Interviewer: The target is the immunity protein Imm1 from Sphingomonas: MTGRSLEDCLQAIGQAIADVIDGDPDGAFLYAEVEPDMVYEALFLDRNGSVEYIDTSDVLSKALFDAWSASEPGKVWSTLSYAIVGSAFDASFQYPDEISDDEGPEDRRRRVLKARYGDKPIKYPPPPSDAMEV

The starting nanobody, numbered sequentially along its chain, is: QVQLVESGGGLVQAEGSLRLSCLVSGDVSRIKAIGWYRQAPGKQREFVARITSFGRISYADSVRGRFTISKDNSKKTLYLQMGSLQPEDTAVYYCRLRSIWEYWGQGTQVTVSS

The two are predicted to dock like this:
């Protein structure tokens, strides 16, 4: 379902998150950053004291871009933090004037994850044996 | 360990051409994008060109029509063909790969003289 308003786009993000998670999506957390012509995202699910990175989908990536495109002129965001809480969601944004040019995107993501999860370990999948598809 | 090694930079006259290469080595998984950025002296690093995991290609407005990004999967190499070069294209050019993690090459200097 393609949302037209920001609220509709945020609902579509929640559905796309639920679609990639096996089981209950409660406690899922998505962090996204805007890049030229692209929104880059990482999805996490807290399980029993550890946090798991969850592979996303092209549908989720499109939903994020639609949400960015739906933003009011002059109110486009640079980052989105999106949490599923029960059957609802919490979304918060950072805008360009709140982003340090000296902080790289991986460091920013690490800081955001630290603020949310503290010292909980984050489990990332091992590299597959597949060669790079450049 | 993932490594990106750029080559092909150098000194070239205005209106000239260069082809940059970026050799990717190591175990890389879940690649979402690979591309080129550049940084001129005293300026912030800026986007130049990118290929996404499903093959979508994007260019910065300043290089559209003059630069062409391409790849050769058999050689694990990303290319940037740069044509109609101008002094404003002078910069260090970096290869960047985004997966779960972000990887940068060491950069290669491109200098365009008038």
């Amino acid at each position: 379902m393609t949302g037209r308003s920001l609220e509709d786009c945020l609902q579509a993000i929640g559905q796309a998150i639920a679609d990639v998670i096996d089981g209950d999506p409660d406690g899922a957390f998505l962090y996204a950053e805007v890049e030229p012509d692209m929104v880059y995202e990482a999805l996490f699910l807290d399980r029993n004291g550890s946090v798991e990175y969850i592979d996303t989908s092209d549908v989720l990536s499109k939903a994020l871009f639609d949400a960015w495109s739906a933003s009011e002129p002059g109110k486009v965001w640079s980052t989105l933090s999106y949490a599923i809480v029960g059957s609802a969601f919490d979304a918060s944004f950072q805008y360009p004037d709140e982003i340090s040019d000296d902080e790289g995107p991986e460091d920013r993501r690490r800081r955001v994850l630290k603020a949310r999860y503290g010292d909980k370990p984050i489990k990332y999948p091992p590299p597959p044996s597949d060669a790079m598809e450049v | 360990q993932v490594q990106l090694v750029e080559s092909g930079g150098g000194l070239v006259q205005a209106e000239g051409s260069l082809r940059l290469s970026c050799l990717v080595s190591g175990d890389v998984s879940r690649i979402k994008a690979i591309g080129w950025y550049r940084q001129a002296p005293g300026k912030q690093r800026e986007f130049v060109a990118r290929i996404t995991s499903f093959g979508r290609i994007s260019y910065a407005d300043s290089v559209r029509g003059r630069f062409t990004i391409s790849k050769d999967n058999s050689k694990k190499t990303l290319y940037l063909q740069m044509g109609s070069l101008q002094p404003e294209d002078t910069a260090v050019y970096y290869c960047r790969l985004r997966s779960i993690w972000e990887y940068w090459g060491q950069g290669t200097q491109v200098t365009v003289s008038s």

Designer: Every structure and outcome here is a computed prediction, with no laboratory measurement behind it.

Interviewer: What does R30K, in the binder's CDR1, do?

Designer: Computed binding holds about steady. Arginine lies against the target's D55 and P125 and forms a salt bridge with D55, while lysine pairs with the target's D58 instead. One charge pair may simply replace another. The starting design remains the reference.

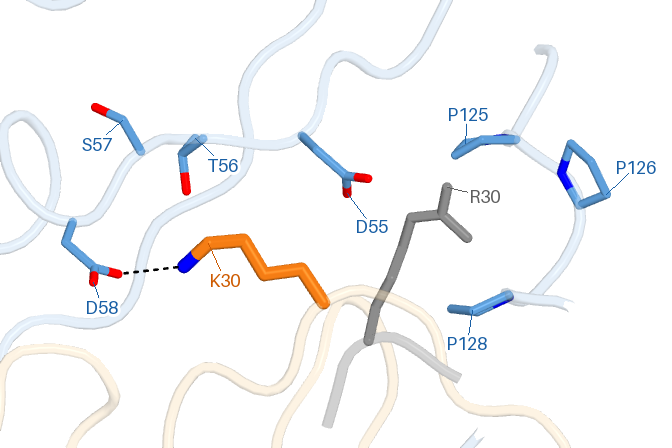
R30K near target D55, D58 and P125, with the old side chain gray, the new one orange and target residues blue. Only one of the repeated predictions is pictured each time, with dashes for its possible hydrogen bonds; a bond that most other predictions lack is treated as absent in the text.

Interviewer: And I34M, also in CDR1?

Designer: Computed binding goes up, making this candidate the reference. Neither side chain touches the target consistently, so the effect is probably indirect. The binder repositions, and its R30 gains a salt bridge to target E41 and hydrogen bonds to T56 and the S57 backbone.

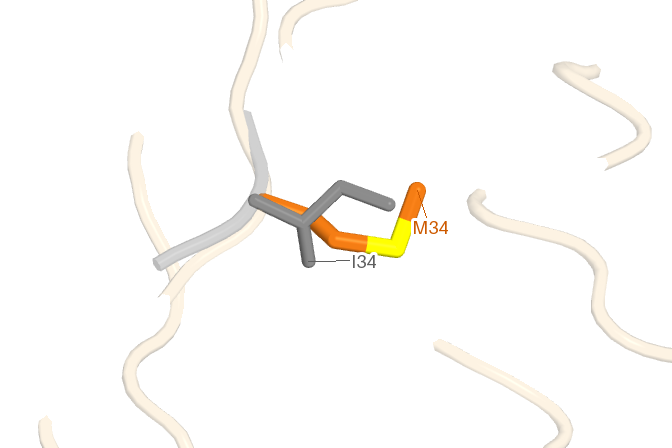
I34M, with the old binder laid onto the new pose and no target residue close enough to draw.

Interviewer: What about D27H in the same loop?

Designer: It sends computed binding sharply down, so D27 stays. Neither residue makes a lasting contact with the target, which leaves the drop unexplained.

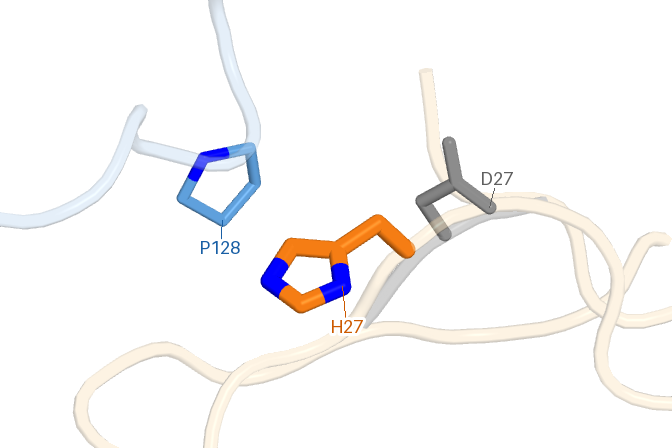
D27H beside target P128.

Interviewer: How do S53Q and R56Y fare together in CDR2?

Designer: Computed binding goes down, and both are dropped. The binder's S53 hydrogen-bonds to target D58, while its R56 pairs with target D37 and rests on F65. Neither replacement holds a contact, and in the altered pose the binder's R30 trades target E41 and T56 for D55 and P125. Either substitution could be responsible.

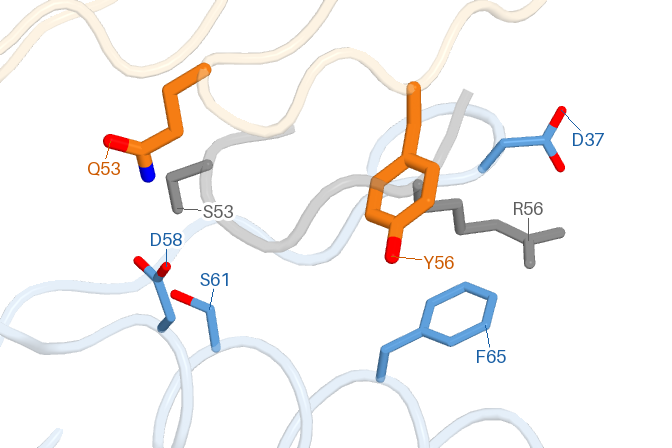
S53Q and R56Y with target D37, D58, S61 and F65.

Interviewer: Suppose CDR1 takes S29H and K32F.

Designer: Up goes computed binding, and the pair enters the reference. Serine has no stable partner, whereas histidine lies against target Y53, D55 and P127 and hydrogen-bonds to the P125 backbone. Phenylalanine gives up lysine's hydrogen bond to the target's E41 backbone but packs against both Y40 and E41. Rings plausibly suit these aromatic and proline surfaces, though the pose also moves and neither substitution can take the credit alone.

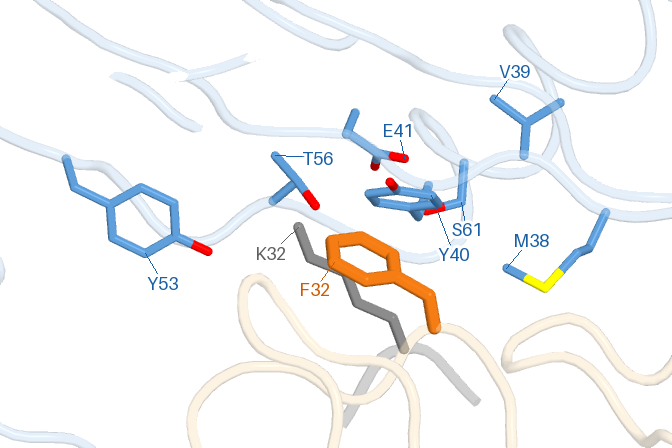
K32F among target M38, Y40, E41 and Y53.

Interviewer: What happens with R30L?

Designer: Computed binding falls steeply, and the candidate is set aside with no reliable pose. In the reference, R30 forms a salt bridge with target D58 and hydrogen bonds with T56, S61 and the S57 backbone. Leucine's side chain can make none of these, so this patch seems to need a polar partner.

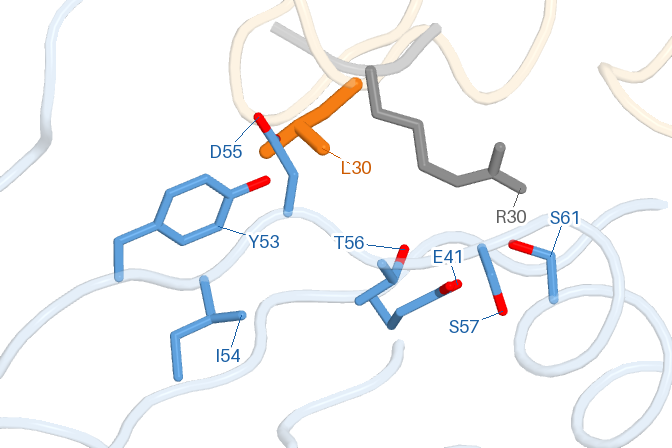
R30L laid onto the earlier pose, near target D55, T56, S57 and S61.

Interviewer: And F54L in CDR2?

Designer: Computed binding goes down, so the binder keeps F54. Its ring sits against S61, K62 and F65 on a target helix. Leucine retains the first two and touches D58, but misses F65. Losing that ring-to-ring contact may be the cost, although CDR1 contacts also change.

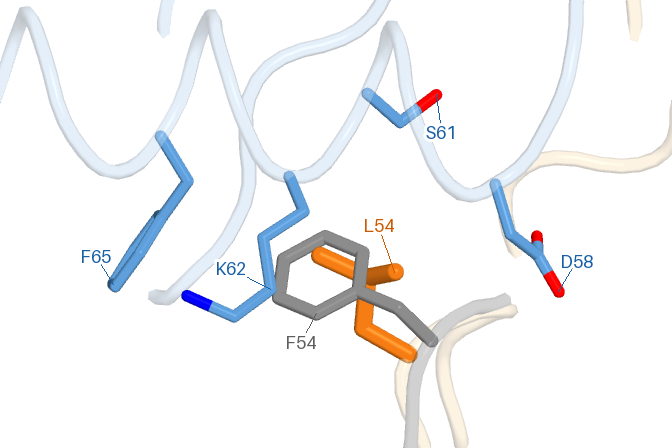
F54L with target D58, S61, K62 and F65.

Interviewer: What does R30N give?

Designer: A rise in computed binding, and a new reference. Arginine's salt bridge to target D58 disappears, but asparagine hydrogen-bonds to target Y53 and to both the side chain and backbone of T56. The pose adjusts, bringing the binder's I100 against target R109 and P125. With lysine tolerated and leucine disfavored, I infer that polarity matters more than charge here.

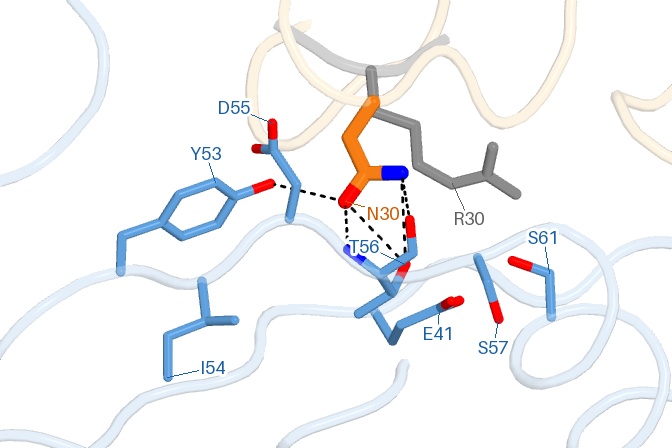
R30N with target Y53, D55, T56 and S57.

Interviewer: How about S53N in CDR2?

Designer: Computed binding is essentially unchanged, and serine stays. Asparagine preserves the hydrogen bond to target D58 and adds one to S61. An extra modelled bond need not bring a net gain, perhaps because these polar groups can also bond to water.

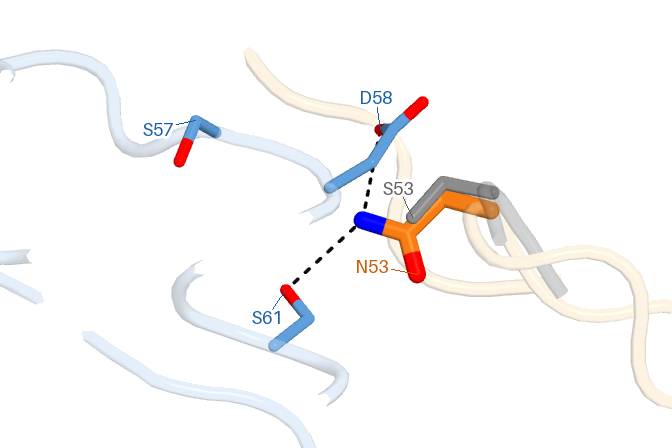
S53N beside target S57, D58 and S61.

Interviewer: What about H29R in CDR1 with T52S in CDR2?

Designer: Computed binding goes down a long way, so neither is kept. Arginine turns histidine's hydrogen bond to target D55 into a salt bridge and still touches P125. Threonine only grazes target D37 and M38, and serine grazes just D37. Meanwhile, the binder's R98 loses its salt bridge to target E35 and sits near the like-charged R109. That may explain the fall, but I cannot assign it to one substitution.

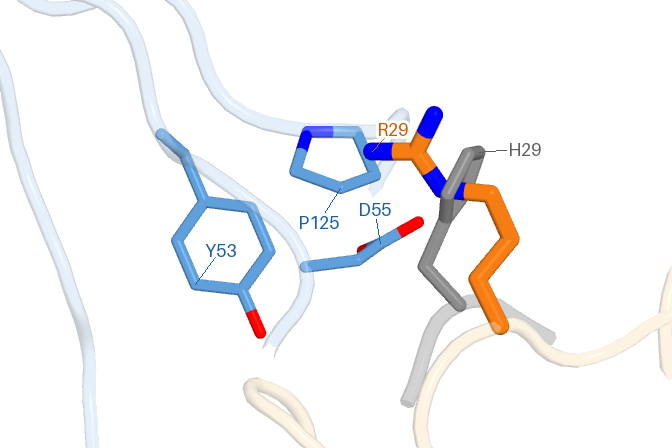
H29R with target Y53, D55 and P125.

Interviewer: And R98W, in CDR3?

Designer: The result is a large drop in computed binding, and R98 remains. Arginine pairs with target E35 while lying along M38 and Y40; tryptophan keeps only M38. The binder's R96 and R56 also lose their salt bridges, to target E35 and D37 respectively. A bulky neutral ring appears to unsettle the charge pairing across this acidic patch.

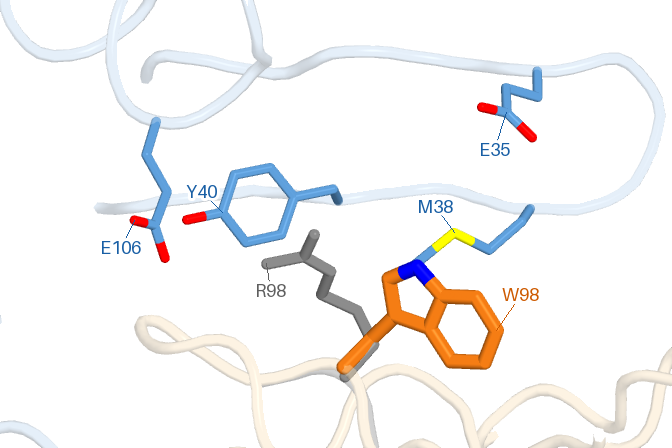
R98W with target E35, M38, Y40 and E106.

Interviewer: What comes of T52Q in CDR2?

Designer: Computed binding drops heavily, so threonine stays. In place of threonine's light touch on target D37 and M38, glutamine meets P105 in a displaced pose. The binder's R50 loses its hydrogen bond to the target's P36 backbone, and R98 again parts from target E35. The longer side chain may not fit the reference arrangement.

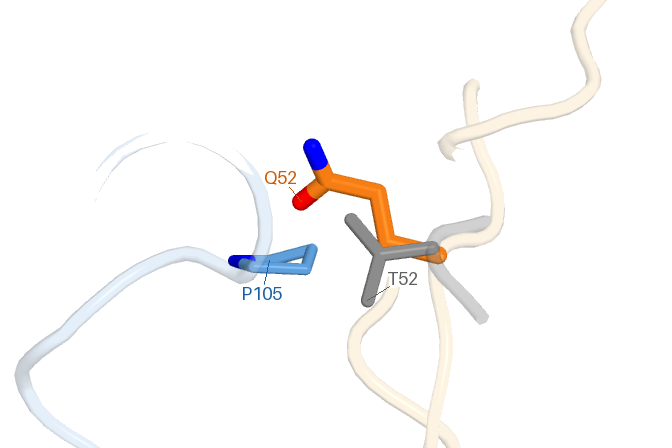
T52Q near target P105, with the old binder laid onto the new pose.

Interviewer: How does R50Q in CDR2 do alongside I100P in CDR3?

Designer: Computed binding plunges, the pose becomes uncertain, and both are discarded. In the reference, R50 bonds to the target's P36 backbone and rests on M38. The binder's I100 nestles among target A42, Y53, R109, Y124 and P125, with a backbone hydrogen bond to R109. Glutamine shortens the reach and proline constrains the loop, so either could contribute.

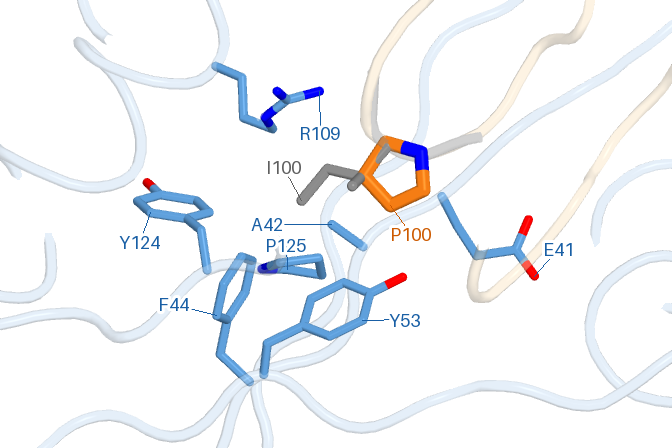
I100P laid onto the earlier pose, among target A42, Y53, R109, Y124 and P125.

Interviewer: And S53Y in CDR2?

Designer: Down again for computed binding, by a wide margin and without a dependable pose. Serine, which stays, hydrogen-bonds to target D58, as asparagine also can. Tyrosine carries its hydroxyl on a large ring, probably too bulky to do that job beside the helix.

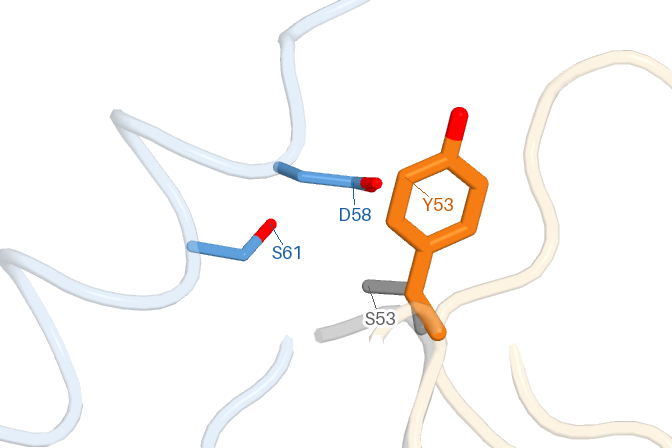
S53Y laid onto the earlier pose, beside target D58 and S61.

Interviewer: What does W101F do in CDR3?

Designer: Computed binding goes far down, and no pose can be trusted, so tryptophan is retained. It spreads across target E106, Y124 and the prolines P126 to P128, and hydrogen-bonds to the backbone of P125 and P126. Phenylalanine is smaller and has no ring NH to donate, and both differences may matter.

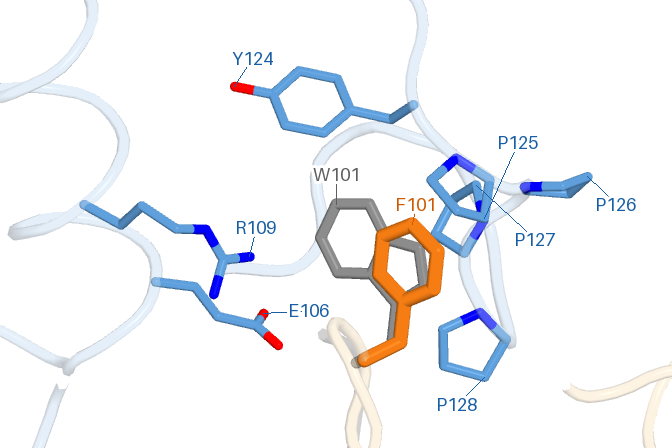
W101F laid onto the earlier pose, with target E106, Y124 and P125 to P128.

Interviewer: What about R50F in CDR2?

Designer: It takes computed binding down and is not carried forward. Phenylalanine touches target D37 and M38 but cannot supply arginine's hydrogen bond to the P36 backbone. The binder's R98 also loses target E35 and M38 and approaches R109. Packing alone seems only a partial replacement.

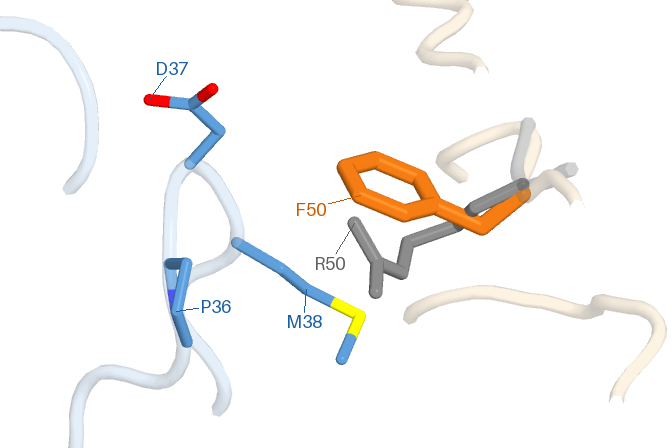
R50F with target P36, D37 and M38.

Interviewer: And R50K?

Designer: Computed binding goes down sharply, with no convincing pose, so R50 stays. Lysine keeps the charge but lacks arginine's flat, branched tip. Since phenylalanine costs less, that shape may matter more than charge for lying on target M38 while bonding to P36.

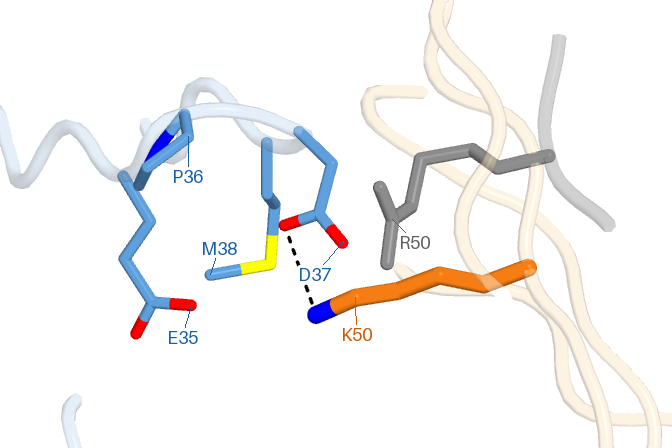
R50K near target E35, P36, D37 and M38.

Interviewer: Which design comes out best overall?

Designer: The one carrying S29H, R30N, K32F and I34M. Its computed binding is far above the start, and its predicted interface is confident.

Its sequence is: QVQLVESGGGLVQAEGSLRLSCLVSGDVHNIFAMGWYRQAPGKQREFVARITSFGRISYADSVRGRFTISKDNSKKTLYLQMGSLQPEDTAVYYCRLRSIWEYWGQGTQVTVSS

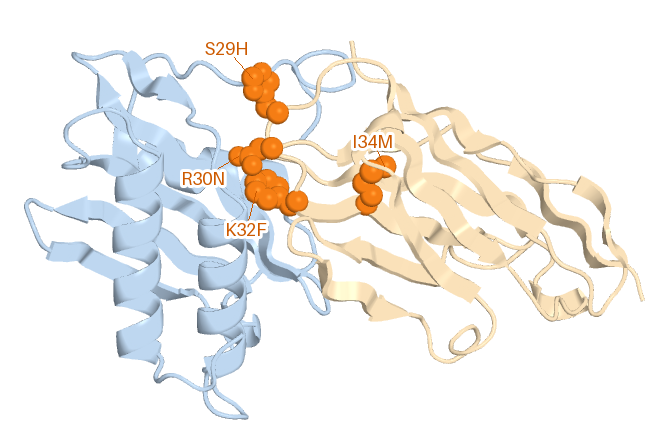
The whole final complex, with the target pale blue, the binder pale orange and side chains that differ from the start as orange spheres.

Interviewer: So what does this target want from a binder?

Designer: The predictions favor arginines at binder positions 50, 56, 96 and 98, facing the target's acidic stretch from E35 to M38. They favor tryptophan at 101 against the target's proline run, with I100 tucked beside target Y53 and Y124, and an aromatic ring at 54 against target F65.

In CDR1, they favor a polar residue at 30, with asparagine the best of those tried, the H29 and F32 pairing, and M34 and D27, although those two make no steady contact in the final design. Positions 52 and 53 seem to suit compact polar side chains. The changes to avoid are leucine at 30, bulk at 52 or 53, anything that separates R98 from target E35, and the seemingly conservative swaps R50K and W101F.